Nanobody replacements against a Lysobacter DUF3168 protein

The target is a DUF3168 domain-containing protein from Lysobacter: MADTPIPWAILQAIQARLQVISIANGYHTDAGEDVRIEPSKTDSDAPLITIYSGSIVGDNERVRGQREFALIIEAQVPVGFDNAHALVVAMTDDIEAALDQWLPLPGALPLHWLEAVYLDRPEGMPVMASQSMLRTGYRR

The starting binder is a nanobody, numbered sequentially along its chain: QVQLQESGGGLVQPGGSLRLSCAASGSIFGHMYLGWYRQPPGKQREWVATIFTDGSTFYADSVKGRFAISRDNAKNTVYLQMNDLKPEDTAVYYCNAQGLFFNSWGQGTQVTVSS

This is the structural model for those sequences.
Amino acid sequence: MADTPIPWAILQAIQARLQVISIANGYHTDAGEDVRIEPSKTDSDAPLITIYSGSIVGDNERVRGQREFALIIEAQVPVGFDNAHALVVAMTDDIEAALDQWLPLPGALPLHWLEAVYLDRPEGMPVMASQSMLRTGYRR
Amino acid sequence: QVQLQESGGGLVQPGGSLRLSCAASGSIFGHMYLGWYRQPPGKQREWVATIFTDGSTFYADSVKGRFAISRDNAKNTVYLQMNDLKPEDTAVYYCNAQGLFFNSWGQGTQVTVSS
Repeated sequence: MADTPIPWAILQAIQARLQVISIANGYHTDAGEDVRIEPSKTDSDAPLITIYSGSIVGDNERVRGQREFALIIEAQVPVGFDNAHALVVAMTDDIEAALDQWLPLPGALPLHWLEAVYLDRPEGMPVMASQSMLRTGYRR
Repeated sequence: QVQLQESGGGLVQPGGSLRLSCAASGSIFGHMYLGWYRQPPGKQREWVATIFTDGSTFYADSVKGRFAISRDNAKNTVYLQMNDLKPEDTAVYYCNAQGLFFNSWGQGTQVTVSS
């Protein structure tokens, strides 16, 4: 069986880590109930976390085989949910708390939280959303 | 930085169709929230449609069932297919992209629905 590509193993580790987000585990939300790695057509009426790979960049030859891996964590909340704005803010905070400085694999770098944005929601759009950018690194 | 350029506007009779295009420059197109807005004559800009990074689509009530938003990540382009056009659809249509580090707007394309 071929080894799992390192970026995919990192995404899987992040998915498993985000799945620990629950009120029972001391977080603000239960957002860990639905964490997806791949884009899918949403039909969800519930809060959702989605993980996107962003980019992989070589490190200017300072360290042979070193790769910088940037990724995006998206939180979505349907606006019919009670306190949807507060919930998307709390989910975004939980994502930072779970991932910042967290080591996804032995030999990778701890995740470094860079930025989060709450996306503007036009009047009438039925979803609140945020995106958080994180970065890690690994050697090939 | 994301740069947006709309095209496809024009004059059309009621009941007709148009397809608007918005070409985006940038390497992160698939991570953008892409939307269409319009500004009718003498009115404020209003939201028309949005497509999320996961491909989910959302529409204003006034256009549901008549308009369809879609994206082609290979071409860095978002589309608005506008069917069964009505005089009240007359407006300048603007493309919008939102993501980390930016909230960008195109210059707009005129759509006129008139007999």

All structures and effects on binding described here are computed, not measured.

What happens in round 1, when the binder changes Tyr33 to Asn, Ser56 to Ala and Phe58 to Met?

Prediction: The modelled interface deteriorates sharply, so the starting design remains the baseline. There, Tyr33 in CDR1 hydrogen-bonds to target Glu74 and lies against Leu119 and Ala129. In CDR2, Ser56 bonds to the backbone of target Thr42, and Phe58 covers target Met125, Pro126 and Val127. The variant cannot be placed reliably. Losing two aromatic rings and a hydroxyl could all matter, but their effects cannot be separated.

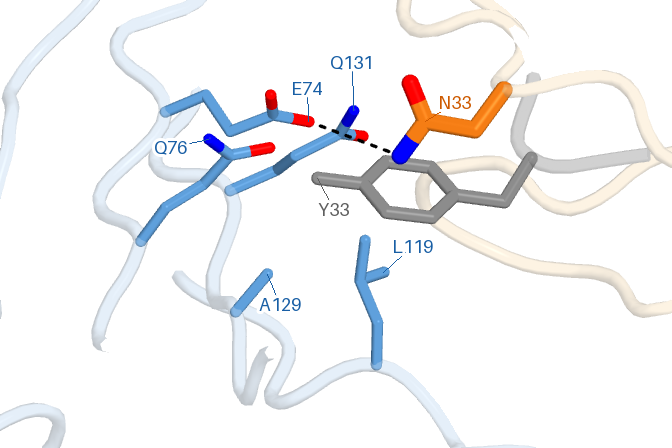
Tyr33 to Asn, with the old side chain gray, the new one orange, and target residues including Glu74, Leu119 and Ala129 blue. Throughout, dashed lines are the polar contacts of just the one model drawn; some don't hold up in repeat predictions, and the text doesn't count them.

How does Phe58 to Pro fare in round 2?

Prediction: It comes out behind, with no dependable binding geometry. Proline probably cannot reproduce the phenyl ring's contact with the target's hydrophobic loop at Met125 to Val127, and it may also distort the binder's backbone.

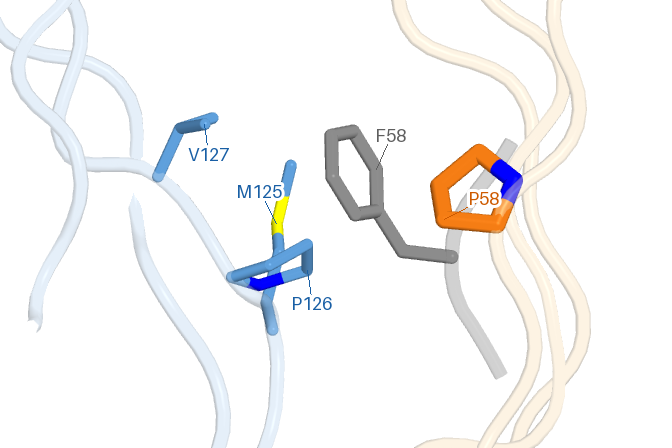
Phe58 to Pro beside target Met125, Pro126 and Val127.

Round 3 combines Phe52 to Tyr, Asp54 to Asn and Phe101 to Met. What follows?

Prediction: The combination is expected to reduce affinity greatly. In the baseline's CDR2, Phe52 meets target Gln76, Met125 and Val127, while Asp54 touches target Pro39 and bonds through its backbone to target Tyr52. Phe101 in CDR3 rests on target Glu115 and Met133. The replacements look conservative, yet they add a hydroxyl, remove a charge and remove a ring. With the variant's placement uncertain, none can be singled out.

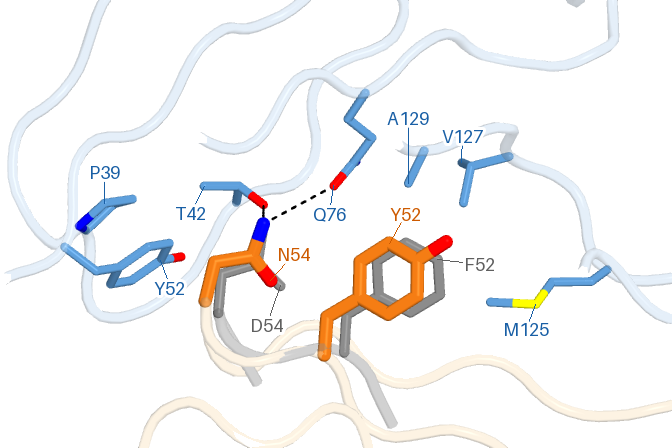
Asp54 to Asn and Phe52 to Tyr, with target Pro39, Tyr52, Gln76, Met125 and Val127.

What does His31 to Gln do in round 4?

Prediction: It is predicted to destabilize the complex. His31 in CDR1 sits against target Tyr52 and Ile72, hydrogen-bonds to the backbone of target Ser53, and uses its own backbone to bond to target Gln131. Glutamine's contacts are unresolved. It can also form hydrogen bonds, so the missing feature may be histidine's flat, rigid ring.

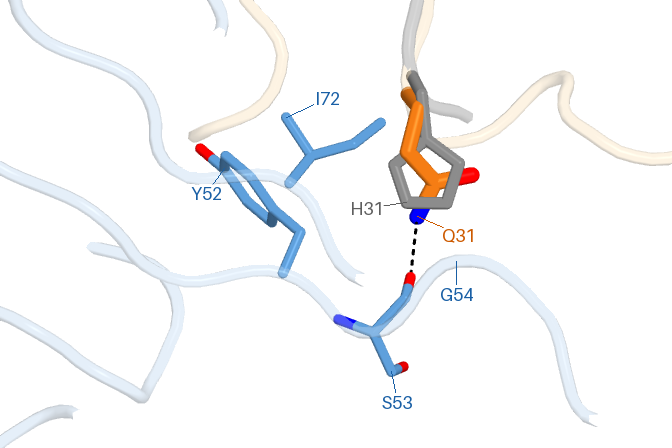
His31 to Gln near target Tyr52, Ser53, Gly54 and Ile72.

And Gln98 to Lys, in round 5?

Prediction: This variant falls far behind. Gln98 in CDR3 lies against target Asp120 and hydrogen-bonds to its backbone. A lysine near an aspartate might suggest a salt bridge, but no trustworthy arrangement emerges. The neutral amide probably suits that backbone contact better than a longer, charged side chain does.

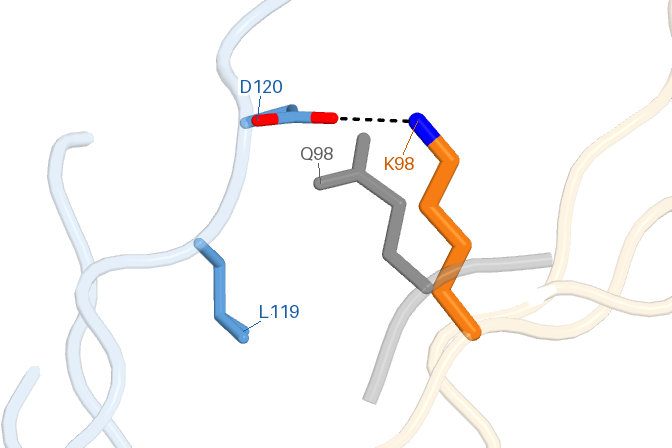
Gln98 to Lys beside target Leu119 and Asp120.

In round 6, what comes of changing Ser56 to Phe?

Prediction: A large drop in affinity is expected. The small serine reaches the backbone of Thr42 in a target loop. Phenylalanine gives up that hydrogen bond and, perhaps more importantly, brings a bulky ring to a polar spot. Crowding is only an inference, since the variant has no reliable placement.

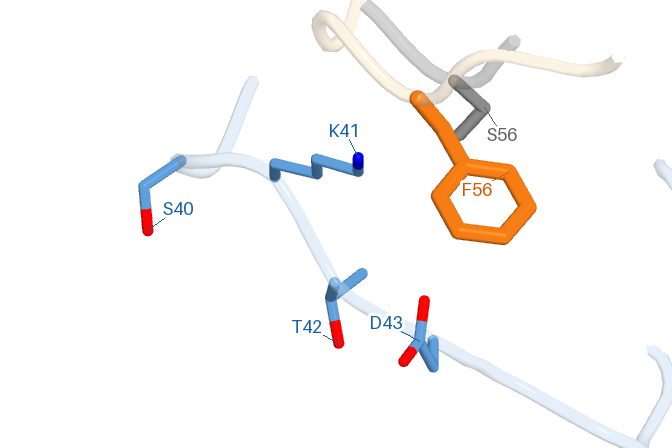
Ser56 to Phe alongside target Ser40, Lys41, Thr42 and Asp43.

How does the complex respond to Phe58 to Trp in round 7?

Prediction: The modelled interface deteriorates severely, leaving the new contacts uncertain. Tryptophan is aromatic too, so aromatic character alone seems insufficient against target Met125, Pro126 and Val127. Together with the proline result, this suggests a preference for phenylalanine's particular size and shape.

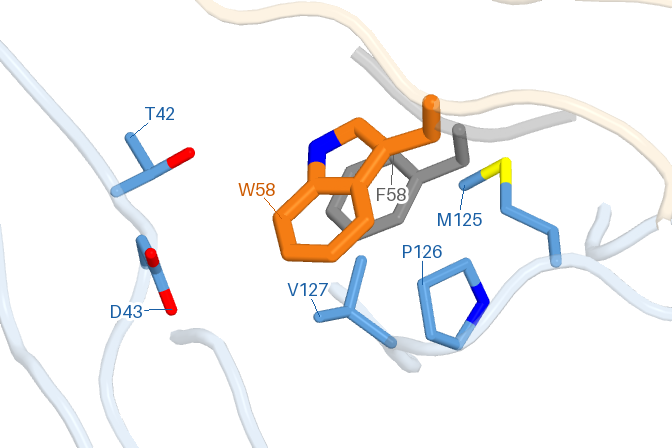
Phe58 to Trp with target Thr42, Asp43 and Met125 to Val127.

Round 8 brings Thr50 to Arg, Gly99 to Ser and Asn103 to Gly. Where does that leave the design?

Prediction: It comes out far behind, without a credible bound structure. In the baseline, the binder's Thr50 in CDR2 touches target Met125. In CDR3, Gly99 grazes target Val117, Leu119 and Gln131, and Asn103 hydrogen-bonds to target Asp120. A long, charged arginine may fit poorly beside the methionine, though either CDR3 replacement could contribute.

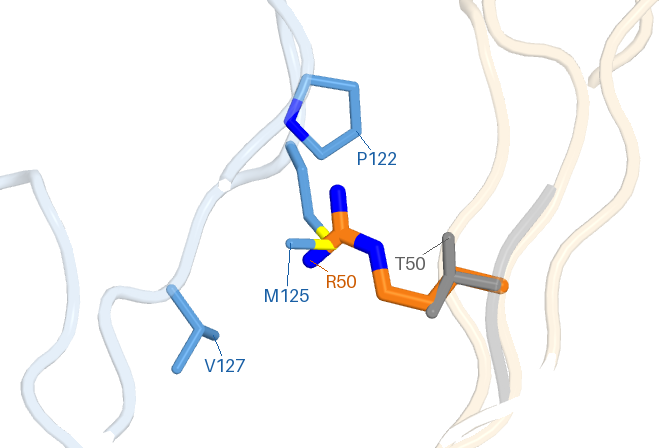
Thr50 to Arg, overlaid on the baseline's pose, with target Pro122, Met125 and Val127.

What is the effect of Tyr33 to His in round 9?

Prediction: It is predicted to stabilize the complex, and this design becomes the baseline. His33 keeps the hydrogen bond to target Glu74 and the contact with Leu119, but gives up tyrosine's packing against Glu74 and Ala129. The contacts alone do not explain the gain. One possibility is that a ring NH is better placed than the hydroxyl to meet the carboxylate.

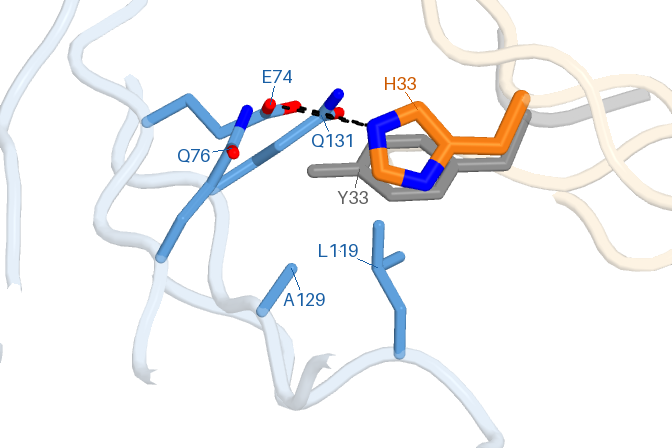
Tyr33 to His among target Glu74, Gln76, Leu119, Ala129 and Gln131.

With His33 in place, how does Leu100 to Ile compare in round 10?

Prediction: Expected affinity is essentially unchanged, and the baseline keeps leucine. Both isomers at this CDR3 position lie on the target's strands at Glu115, Val117, Gln131 and Met133, with a backbone hydrogen bond to Gln131. Isoleucine trades target Ile72 and Ala116 for Ser132, apparently an even exchange.

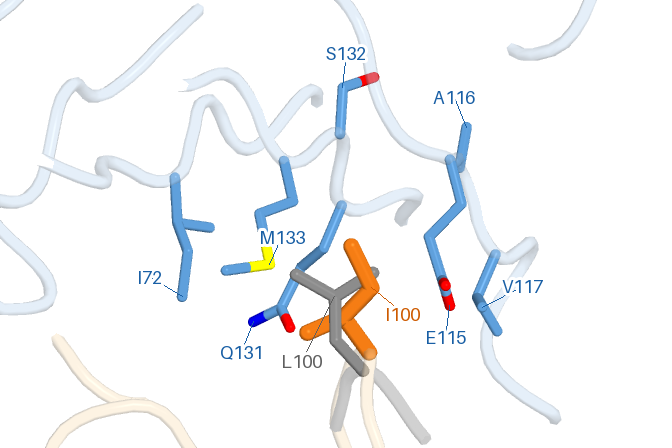
Leu100 to Ile against target Ile72, Glu115 to Val117 and Gln131 to Met133.

What if round 11 joins His31 to Val, His33 to Pro and Leu100 to Ile?

Prediction: The set is expected to reduce affinity. Val31 still meets target Tyr52 and Ile72 but loses the bond to Ser53. Pro33 still touches target Leu119 but cannot bond to Glu74. Ile100 lacks the backbone bond to target Gln131, while binder Asp54 exchanges its contact with target Pro39 for a backbone bond to target Tyr52. Since isoleucine alone is neutral, the lost histidine hydrogen bonds are the likelier cause.

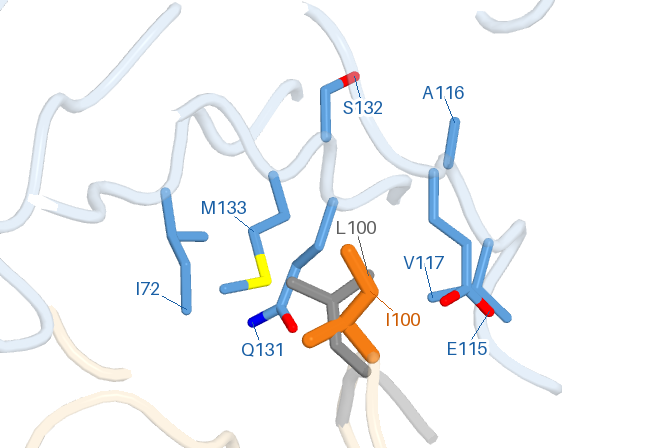
Leu100 to Ile in this combination, with target Glu115, Val117, Gln131, Ser132 and Met133.

What does round 12 show for Gly99 to Ala?

Prediction: One added methyl group is predicted to destabilize the complex strongly. Gly99 only brushes target Val117, Leu119 and Gln131, and the alanine variant has no well-defined placement. Glycine may be allowing a close approach or a particular CDR3 backbone shape. A residue with little contact can still be hard to replace.

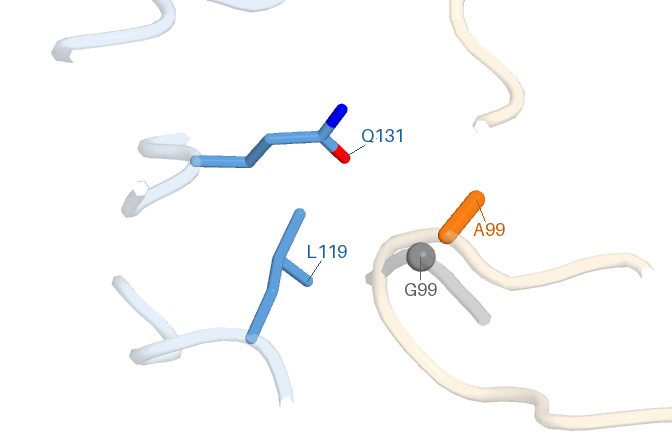
Gly99 to Ala near target Leu119 and Gln131.

How do His33 to Pro, Asp54 to Thr and Gly99 to Asn perform together in round 13?

Prediction: They come out behind, and the binder shifts on the target. Pro33 loses the bond to target Glu74. Thr54 leaves the target's Pro39 to Lys41 loop, touches target Thr50 and bonds to Glu74 itself, while Asn99 finds no lasting partner. Binder Phe52 gains contact with target Glu74, Leu119 and Ala129. However, binder His31 loses target Tyr52 and Ser53, and binder Gln98 loses its bond to target Asp120. The new contacts apparently do not make up for those displaced.

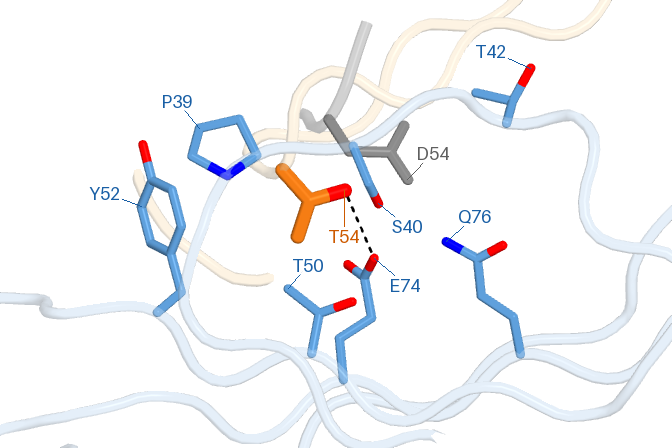
Asp54 to Thr with target Pro39, Ser40, Thr50, Tyr52 and Glu74.

Round 14 changes His33 to Trp. What is the result?

Prediction: The modelled interface improves, and Trp33 enters the baseline. It retains the hydrogen bond to target Glu74 and spreads across Val117, Tyr118, Leu119, Ala129, Ser130 and Gln131. Binder Phe52 also gains target Leu119 and Ala129. Hydrogen bonds from binder Leu100 to target Gln131 and from binder Asn103 to target Asp120 disappear. The indole probably outweighs these losses by pairing an NH donor with a broad packing surface.

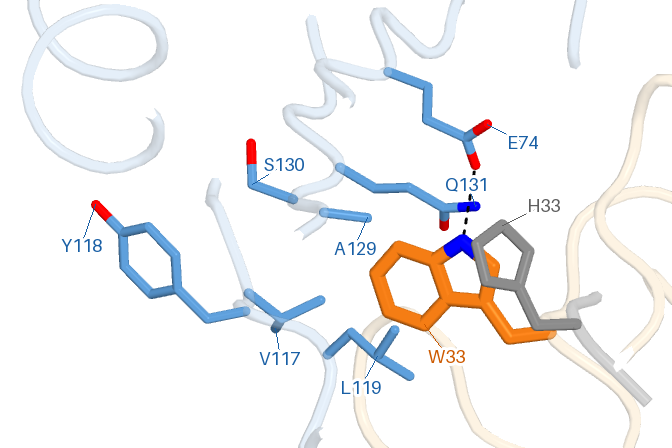
His33 to Trp against target Glu74, Val117 to Leu119 and Ala129 to Gln131.

What do Ile28 to Gly, Ser56 to Asn and Leu100 to Ile yield in round 15?

Prediction: Together they are expected to enhance affinity, and all three are kept. Position 28 in CDR1 has no persistent target contact before or after. Asn56 loses serine's hydrogen bond and only skims target Lys41 and Thr42. Ile100 trades target Ile72 for Ser132 and restores the backbone bond to Gln131. Elsewhere, binder Thr53 gains hydrogen bonds to target Tyr52 and Glu74, while Trp33 loses target Val117 and Phe101 loses target Glu115. The added bonds may explain the gain, but no single replacement can be credited.

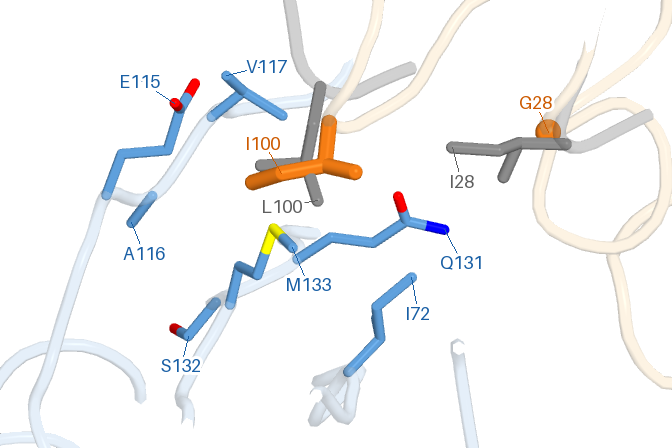
Leu100 to Ile and Ile28 to Gly, with target Ile72, Glu115 to Val117 and Gln131 to Met133.

The best design overall comes from round 15 and carries Ile28 to Gly, Tyr33 to Trp, Ser56 to Asn and Leu100 to Ile. It comes out far ahead of the start in the prediction, with moderate confidence in its modelled interface.

Its sequence is: QVQLQESGGGLVQPGGSLRLSCAASGSGFGHMWLGWYRQPPGKQREWVATIFTDGNTFYADSVKGRFAISRDNAKNTVYLQMNDLKPEDTAVYYCNAQGIFFNSWGQGTQVTVSS

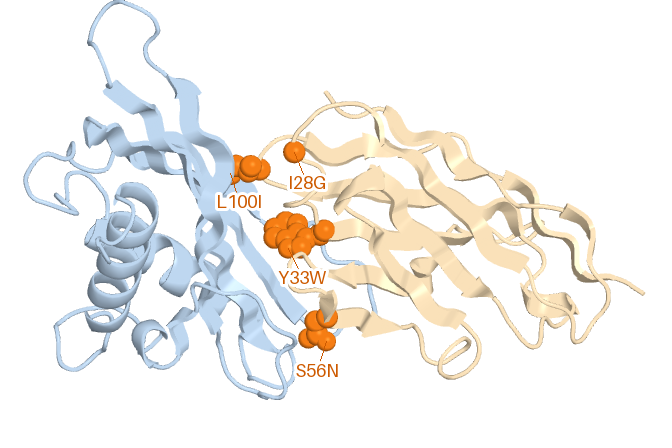
The whole final complex, with the target pale blue, the binder pale orange and the side chains that differ from the start as orange spheres.

What, then, does this target want from a binder?

The predictions favor a ring at binder position 33 that can donate a hydrogen bond to target Glu74, with tryptophan best among those tried, probably because it also covers the neighboring strands. They favor histidine at 31, against target Tyr52, Ser53 and Ile72, and neutral glutamine at 98, at the backbone of target Asp120. Position 100 takes a branched hydrophobic side chain, leucine or isoleucine, over target Val117 and Met133.

The target's stretch from Pro122 to Val127 is met by a largely aromatic binder surface made of framework Tyr37 and Trp47 together with Thr50, Phe52 and Phe58. Of these, only position 58 is tested alone, and it prefers phenylalanine to proline or tryptophan. Binder Thr53 and Asp54 add hydrogen bonds to target Tyr52, and binder Phe101 covers target Met133.

The predictions argue against a bulky ring at 56, lysine at 98, replacing glycine at 99, and combinations that strip the hydrogen-bonding rings from 31 and 33.